The target is a STAS domain-containing protein from Nocardia. The site on it combines a strand, the end of a helix, neighboring loops and a stretch near the N terminus, and the binder is a nanobody. Both the structures and the outcomes here are computed rather than measured, so read every effect on binding as a prediction.

Target sequence: MSTVSLAHSHIANEMPGRRSRCTPNGNGRRTAGTGSTDCLIIAVTGELDMNGLPAFRTALSVAVDAAPPTVIVDLRHTRFLSVRNAVVLLDAVQRATRRGVGILVPNAPPAVERVLDVTGVRTLVHREPDPSSS

Starting nanobody: DVQLVESGGGLVQPGGSLRLSCAASESIANIFGMAWYRQGPGEQRELVAVILSNGRAGYADSVKGRFTISRDNAKNMVYLLMSNLRPEDTAVYYCNRANEGPWGQGTQVTVSS

The two are predicted to dock like this:
């Protein structure tokens, strides 16, 4: 069972904590008068198997079609990623590249990272270091 | 906490049109993306369309060419113009700025002869 959602982050004012960042290179540096890169976030929780494939494909298609500077595919809470869904992600990354859309995939659990590696997705996306990792 | 109220649903015949409205209780001007979702009977909620703050929009393949999403930041409104409606468009439609809760009650669209 999986939940696939589309979210966004947009920095309008500073909160007491840090704001989520959507930079293509993951740097996070900002200059006066320049906000963070706006993005759409596709977050997946649980096990992304064949039942979740249509929702995942649709979320990727809608996000890339809108052509934001960056789409984050957040798999940090994904316990399982089927190869078919990883191929769907690969196709979306290739379409995103042709449209100038950056795809950022934060580090995910080891089992998911292995699937991203064997399908070739891992080498084609931007990564963001996970500060909670030791 | 932003509350979102959907309206404009109803019963229409196939081929008909409806315009859904989403009224926000607070400013949406600083929200990068606003979206419409729908949920049919026994189905999971699915993303239909998104509109970015610069006016660019993205659509699910099943509705592309038939639906148009728009936003009016001055009025704190998001709209979904639905044309050439089909029975498979029957669902409760929800507006949200992403998967940030809570969801509204939605507005029912029923396409039936």
């Amino acid at each position: 069972m999986s939940t696939v959602s589309l979210a966004h982050s947009h920095i309008a004012n500073e909160m007491p904590g840090r704001r989520s960042r959507c930079t293509p290179n993951g740097n996070g540096r900002r200059t006066a008068g320049t906000g963070s890169t706006d993005c759409l976030i596709i977050a997946v929780t649980g096990e992304l198997d064949m039942n979740g494939l249509p929702a995942f494909r649709t979320a990727l298609s809608v996000a890339v079609d809108a052509a934001p500077p960056t789409v984050i595919v957040d798999l940090r809470h994904t316990r399982f990623l089927s190869v078919r869904n990883a191929v769907v992600l690969l196709d979306a990354v290739q379409r995103a590249t042709r449209r100038g859309v950056g795809i950022l995939v934060p580090n995910a659990p080891p089992a998911v990272e292995r699937v991203l590696d064997v399908t070739g997705v891992r080498t084609l996306v931007h990564r963001e270091p996970d500060p909670s990792s030791s | 906490d932003v509350q979102l109220v959907e309206s404009g649903g109803g019963l229409v015949q196939p081929g008909g049109s409806l315009r859904l409205s989403c009224a926000a209780s607070e400013s949406i001007a600083n929200i990068f993306g606003m979206a419409w979702y729908r949920q049919g009977p026994g189905e999971q909620r699915e993303l239909v369309a998104v509109i970015l703050s610069n006016g660019r929009a993205g659509y699910a393949d099943s509705v592309k060419g038939r639906f148009t999403i728009s936003r009016d930041n001055a009025k704190n409104m998001v709209y979904l113009l639905m044309s050439n409606l089909r029975p498979e468009d029957t669902a409760v439609y929800y507006c949200n700025r992403a998967n940030e809760g809570p969801w509204g009650q939605g507005t029912q669209v029923t396409v039936s002869s």

Numbering runs sequentially along each chain, with no antibody scheme. In the starting model, the nanobody's F32 in CDR1 and V50 and L52 in CDR2 gather around target L40, while framework L47 rests on target L6 and V62. Polar contacts surround this hydrophobic cluster: binder R56 hydrogen bonds to the backbone of target A66, binder K64 forms a salt bridge with target D65, and binder N99 in CDR3 hydrogen bonds to target S5 and L6.

Each trial makes its swaps in the template, the best nanobody so far, and is ranked against it.

What happens with N to V at position 30 and F to D at position 32, both in CDR1?

Prediction: The variant ranks lower. F32 lies against target H8, D38, C39, L40 and P68, and aspartate keeps only H8. Position 30 loses just a glancing contact with target H10. Trading an aromatic ring for a negative charge near target D38 is the likelier cause, though the swaps are not tested separately.

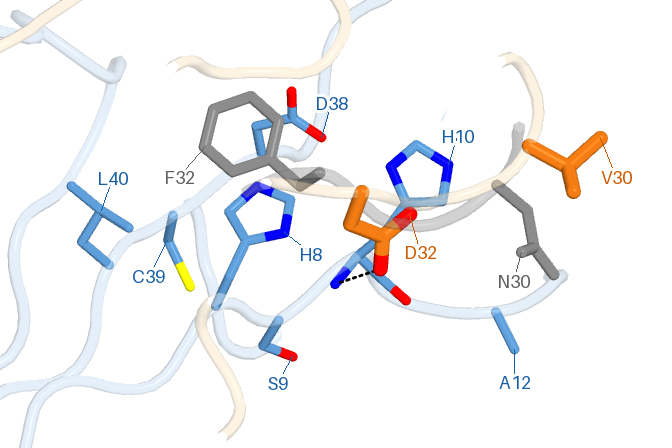
F to D at position 32 and N to V at position 30 near target H8, H10, D38 and L40, with old side chains gray, new ones orange and target residues blue. In every panel, a dashed line is a polar contact in that particular model; the discussion ignores those that don't recur across predictions.

How does G to M at position 58, in CDR2, fare?

Prediction: It ranks far lower. Glycine just grazes V62, D65 and A66 on the target helix, and with methionine the nanobody can no longer be placed reliably. A light contact need not mean spare room: the backbone here may sit too close to the helix to admit a side chain.

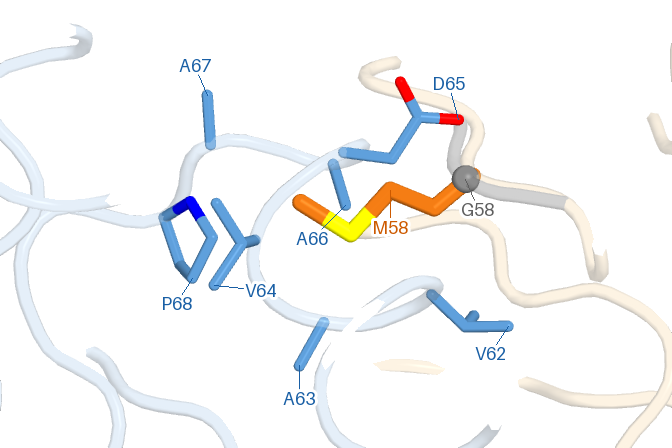
G to M at position 58, overlaid on the earlier pose beside target V62, D65 and A66.

What about S to N at position 53, also in CDR2?

Prediction: This design ranks higher and becomes the template. Neither small polar side chain holds a steady contact with the target, and elsewhere binder N99 loses its backbone hydrogen bond with target L6. The contacts do not explain the gain.

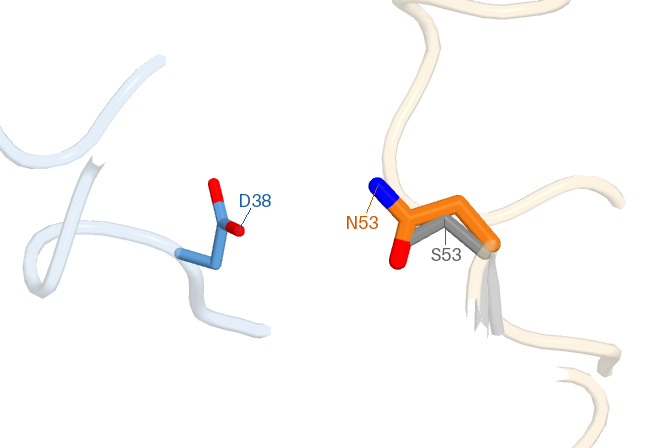
S to N at position 53 near target D38, with the old binder overlaid on the new pose.

What comes of pairing F to V at position 32 with Y to E at position 59?

Prediction: The pair ranks far lower. Valine reaches only target D38, giving up C39, L40 and P68. In CDR2, position 59 loses its backbone hydrogen bond to target D65, and the pose shifts. New CDR3 contacts with target H8 and S5 do not make up the difference. Lost packing and a glutamate close to the acidic D65 could both contribute.

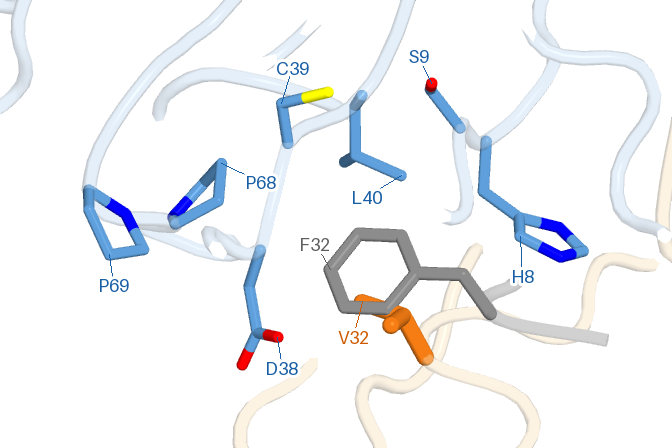
F to V at position 32 beside target D38, C39, L40 and P68.

Where do L to W at position 52 and N to D at position 99 leave the design?

Prediction: It ranks far lower, with no dependable pose. In the template, L52 nestles among target L40, A66 and P68, and N99 shares a backbone hydrogen bond with target I11. Tryptophan may be too bulky for the leucine's niche, but the added charge in CDR3 could also matter.

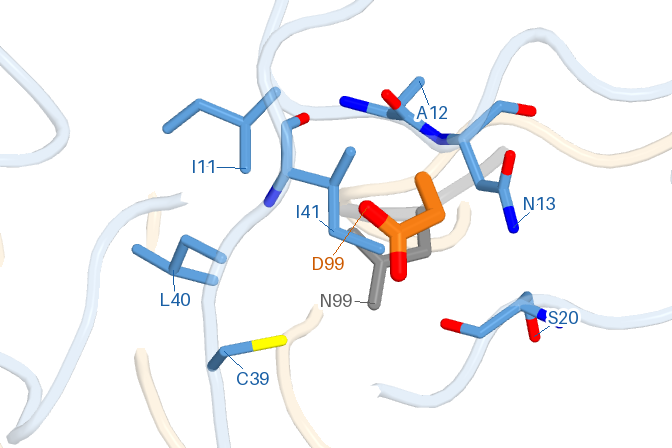
N to D at position 99, overlaid on the earlier pose near target I11, A12 and N13.

What does N to Y at position 53 do?

Prediction: Tyrosine ranks far lower. Where asparagine has no steady partner, the ring brushes target D38. The pose shifts, and binder A98 picks up target A7 while binder F32 loses target P68. A large residue at this edge seems to disturb the central packing while adding little of its own.

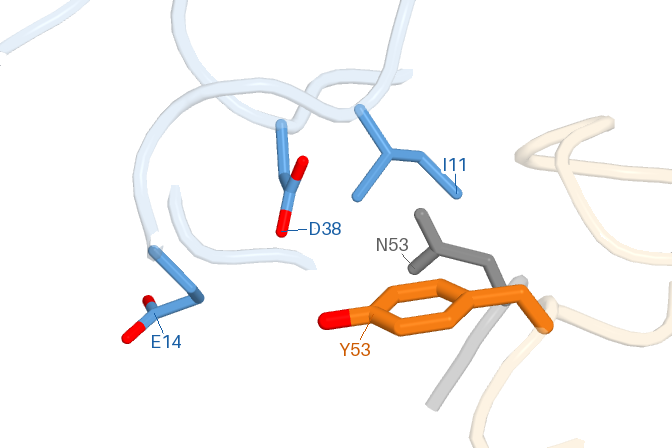
N to Y at position 53 with target I11, E14 and D38.

How about G to A at position 33, in CDR1, with E to K at position 100, in CDR3?

Prediction: Together they rank higher, and both join N53 in the template. Glycine has no steady contact, whereas alanine lightly meets target H8 and L40. Lysine only skims target H10, which glutamate rests against. The new methyl may fill a small gap or steady the loop, and the charge reversal may suit a site with acidic residues, but neither swap can be credited alone.

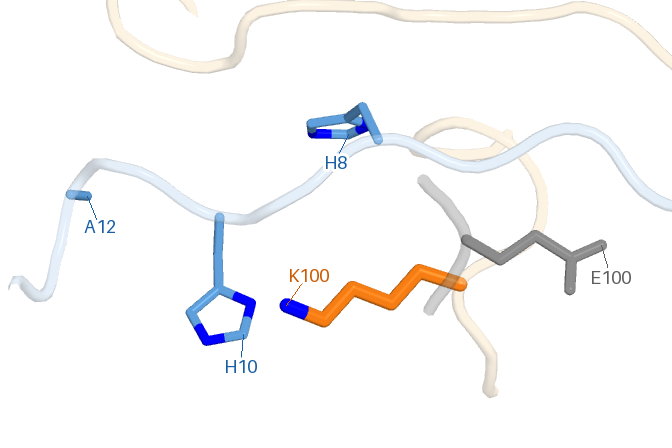
E to K at position 100 near target H8, H10 and A12.

What follows from N to D at position 30 and F to Y at position 32?

Prediction: The ranking is about level, and the template stays. Position 30 has no steady contact before or after. Tyrosine keeps target D38, C39 and L40 but loses H8 and P68. In a shifted pose, the backbones of binder A33 and Y59 hydrogen bond to target N13 and D65 respectively, and binder L47 meets target I11. Keeping an aromatic ring appears to preserve much of phenylalanine's role.

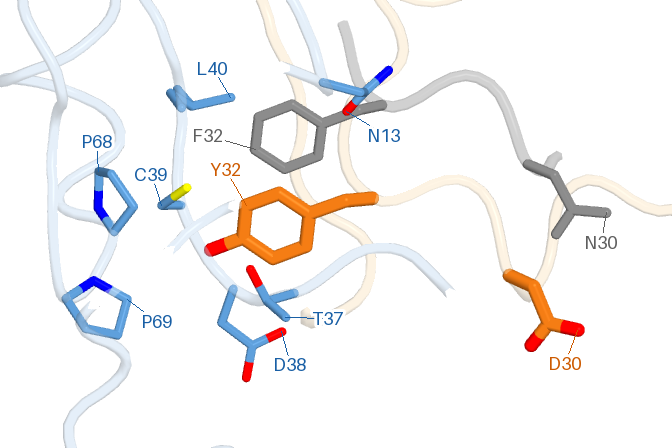
F to Y at position 32 and N to D at position 30 near target N13, D38, C39 and L40.

What if L to W at position 52 comes with A to S at position 98?

Prediction: This variant ranks far lower, and its placement is uncertain. The template's L52 fits against target L40, A66 and P68, while A98 in CDR3 sits on target A7. Tryptophan now fares badly with two different partners, which points toward crowding at position 52 without isolating it.

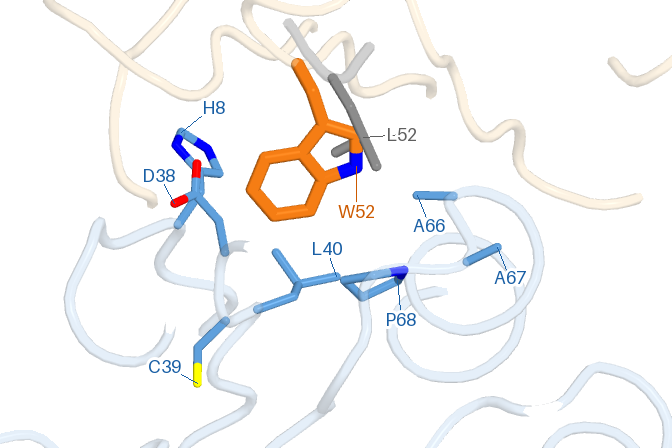
L to W at position 52 among target L40, A66 and P68.

How does F to K at position 32 do on its own?

Prediction: Lysine ranks far lower. The ring's broad contact with target H8, D38, C39, L40 and P68 gives way to a complex with no trustworthy pose. A positive charge might seem a good match for target D38, but a flexible, charged chain probably cannot replace a flat hydrophobic face.

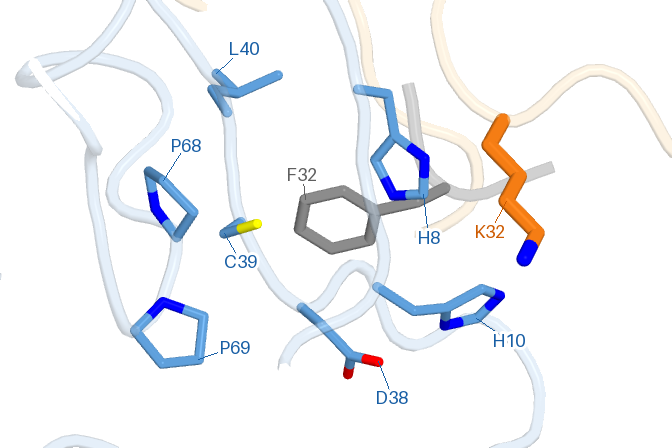
F to K at position 32 beside target H8, D38, L40 and P68.

What is the effect of A to E at position 98 and K to E at position 100?

Prediction: The design ranks far lower. In the template, A98 rests on target A7 and K100 grazes target H10, but the variant has no reliable pose. Two glutamates make CDR3 much more negative. Since earlier templates dock with E100, a larger, charged residue at position 98 is the stronger suspect.

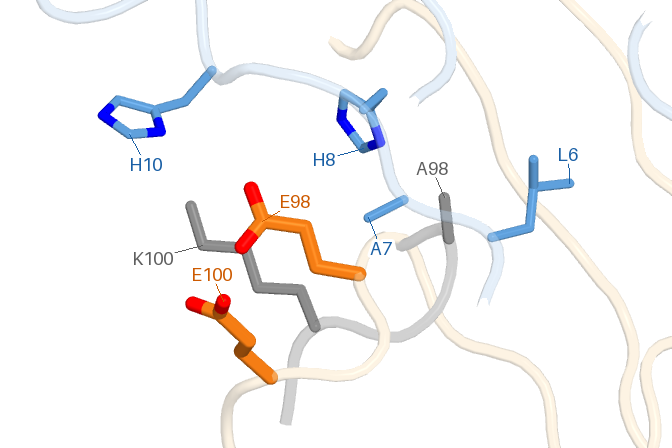
A to E at position 98 and K to E at position 100, overlaid on the earlier pose near target A7, H8 and H10.

How does CDR2 take L to I at position 52 plus G to V at position 58?

Prediction: The result ranks far lower, and the model cannot settle on a complex. Both swaps put a branch next to the backbone, one where leucine meets target L40, A66 and P68, the other where glycine approaches the target helix. Either could spoil a close fit.

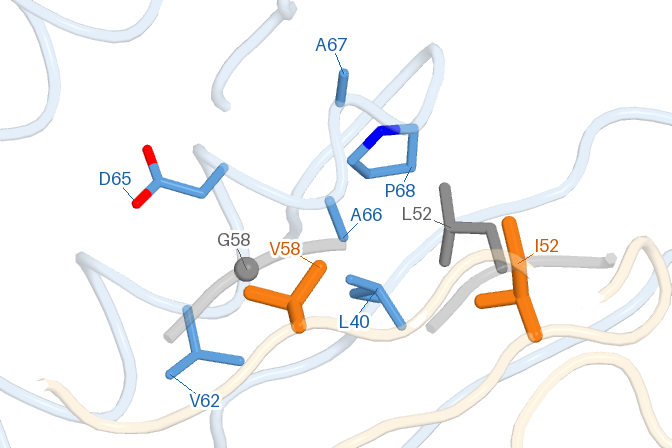
G to V at position 58 and L to I at position 52 near target L40, V62, A66 and P68.

And G to V at position 58 alone?

Prediction: It too ranks far lower, again without a credible pose. Valine is therefore enough to do the damage, probably by crowding target V62, D65 and A66. The effect of isoleucine at binder position 52 remains unknown.

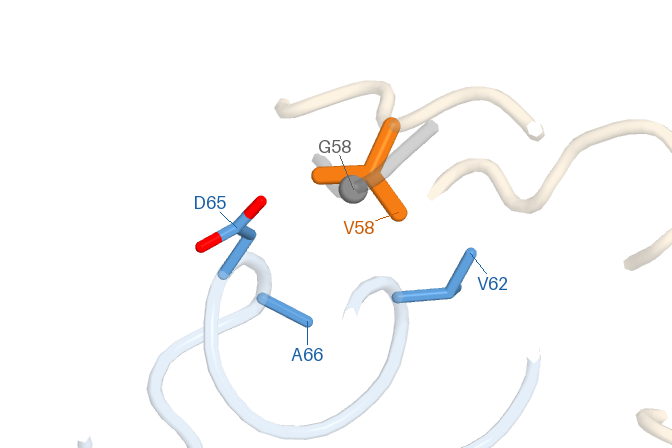
G to V at position 58 facing target V62, D65 and A66.

What about G to S at position 58 with A to R at position 98?

Prediction: This combination ranks far lower and leaves the pose unresolved. Even serine may be too large beside the target helix, or arginine may not fit where alanine meets target A7. The trial cannot tell these explanations apart.

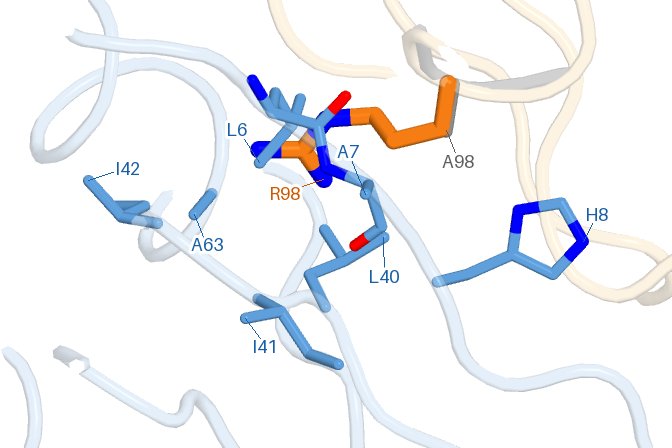
A to R at position 98, overlaid on the earlier pose near target L6, A7 and H8.

Where do R to L at position 56 and G to L at position 58 land?

Prediction: They rank far lower, with no convincing placement on the target. In CDR2 of the template, R56 hydrogen bonds to the backbone of target A66 and A67, which a leucine side chain cannot do. Position 58 also gains bulk beside the helix, and that could account for the drop by itself.

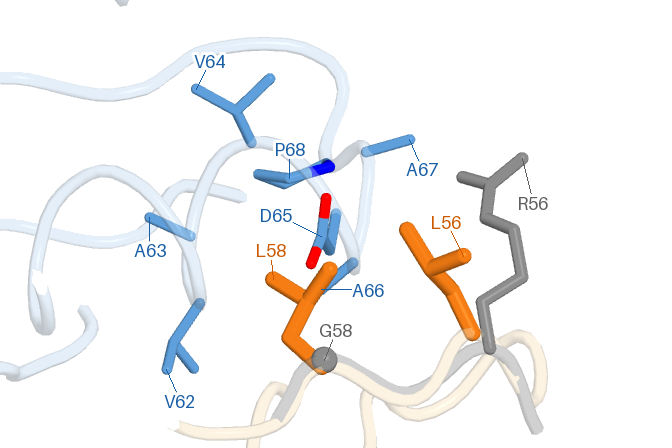
G to L at position 58 and R to L at position 56, overlaid on the earlier pose near target V62, D65, A66 and A67.

What happens with F to L at position 32 and N to T at position 99?

Prediction: The variant ranks far lower. Leucine holds target H8, D38 and C39 but misses L40 and P68. Position 99 trades packing against target S5 for contact with A7 and a backbone hydrogen bond with L6. Binder Y59 and R97 also gain backbone hydrogen bonds, while R56 loses its bond to target A66. The added bonds apparently cannot offset the lost aromatic packing, though threonine may share the blame.

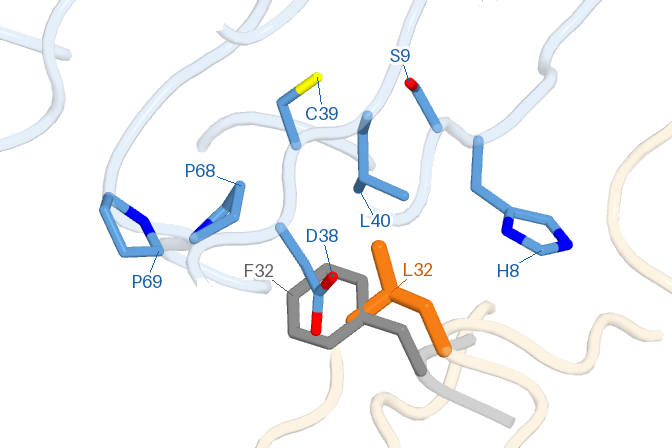
F to L at position 32 beside target H8, D38, C39, L40 and P68.

How do V to L at position 50 and Y to L at position 59, both in CDR2, fare?

Prediction: The pair ranks higher and becomes the template. V50 contacts target L6, L40 and V62, whereas L50 lies against I11 and L40 in a shifted pose. Position 59 goes from skimming target S61, V62 and D65 to skimming only V62. The backbones of binder A33 and R97 gain hydrogen bonds to target N13, and binder A98 meets target A12. The longer side chain at position 50 may favor this new seating, but the gain belongs to the pair.

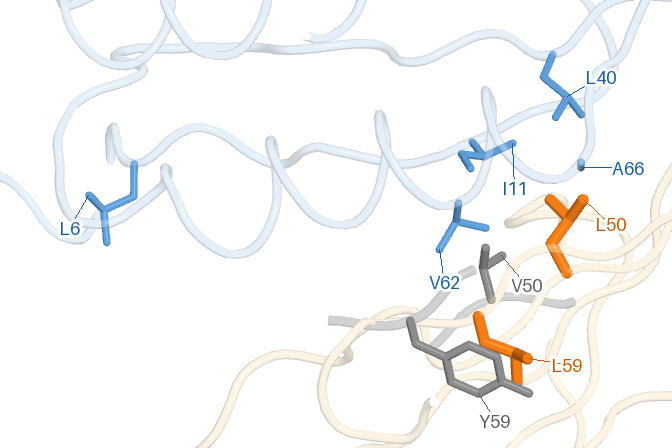
V to L at position 50 and Y to L at position 59 near target L6, I11, L40 and V62.

That design is the best overall. It carries G to A at position 33, V to L at position 50, S to N at position 53, Y to L at position 59 and E to K at position 100. It ranks far higher than the starting nanobody, and its interface is predicted with confidence.

Final nanobody: DVQLVESGGGLVQPGGSLRLSCAASESIANIFAMAWYRQGPGEQRELVALILNNGRAGLADSVKGRFTISRDNAKNMVYLLMSNLRPEDTAVYYCNRANKGPWGQGTQVTVSS

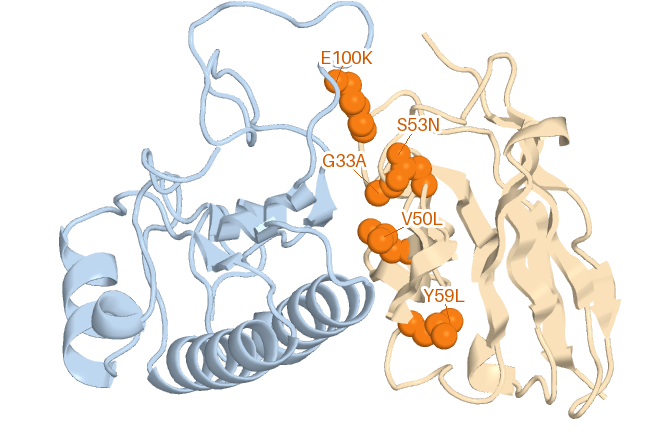
The final complex, with the target pale blue, the binder pale orange and side chains that differ from the start as orange spheres.

For this target, the predictions favor a hydrophobic center built around target L40. Binder F32 covers target D38, C39, L40 and P68, binder L52 fits among target L40, A66 and P68, and binder L47 and L50 extend the patch to target I11. Position 32 appears to need an aromatic ring: the tyrosine variant holds level, while those with aspartate, valine, lysine or leucine rank lower.

Around that center, the favored design keeps binder R56 bonded to the backbone of target A66 and binder K64 paired with target D65. It also engages the target's N-terminal stretch, through the backbones of A33 and R97 at target N13, a small A98 against target I11 and A12, a polar N99 at target H10, and a salt bridge from K100 to target E14. Asparagine is preferred at position 53, for reasons the contacts leave open.

The predictions argue for keeping glycine at binder position 58, where the target helix passes close, and for avoiding tyrosine at 53. On the less direct evidence of paired swaps, they also disfavor tryptophan at 52 and large, charged side chains at 98.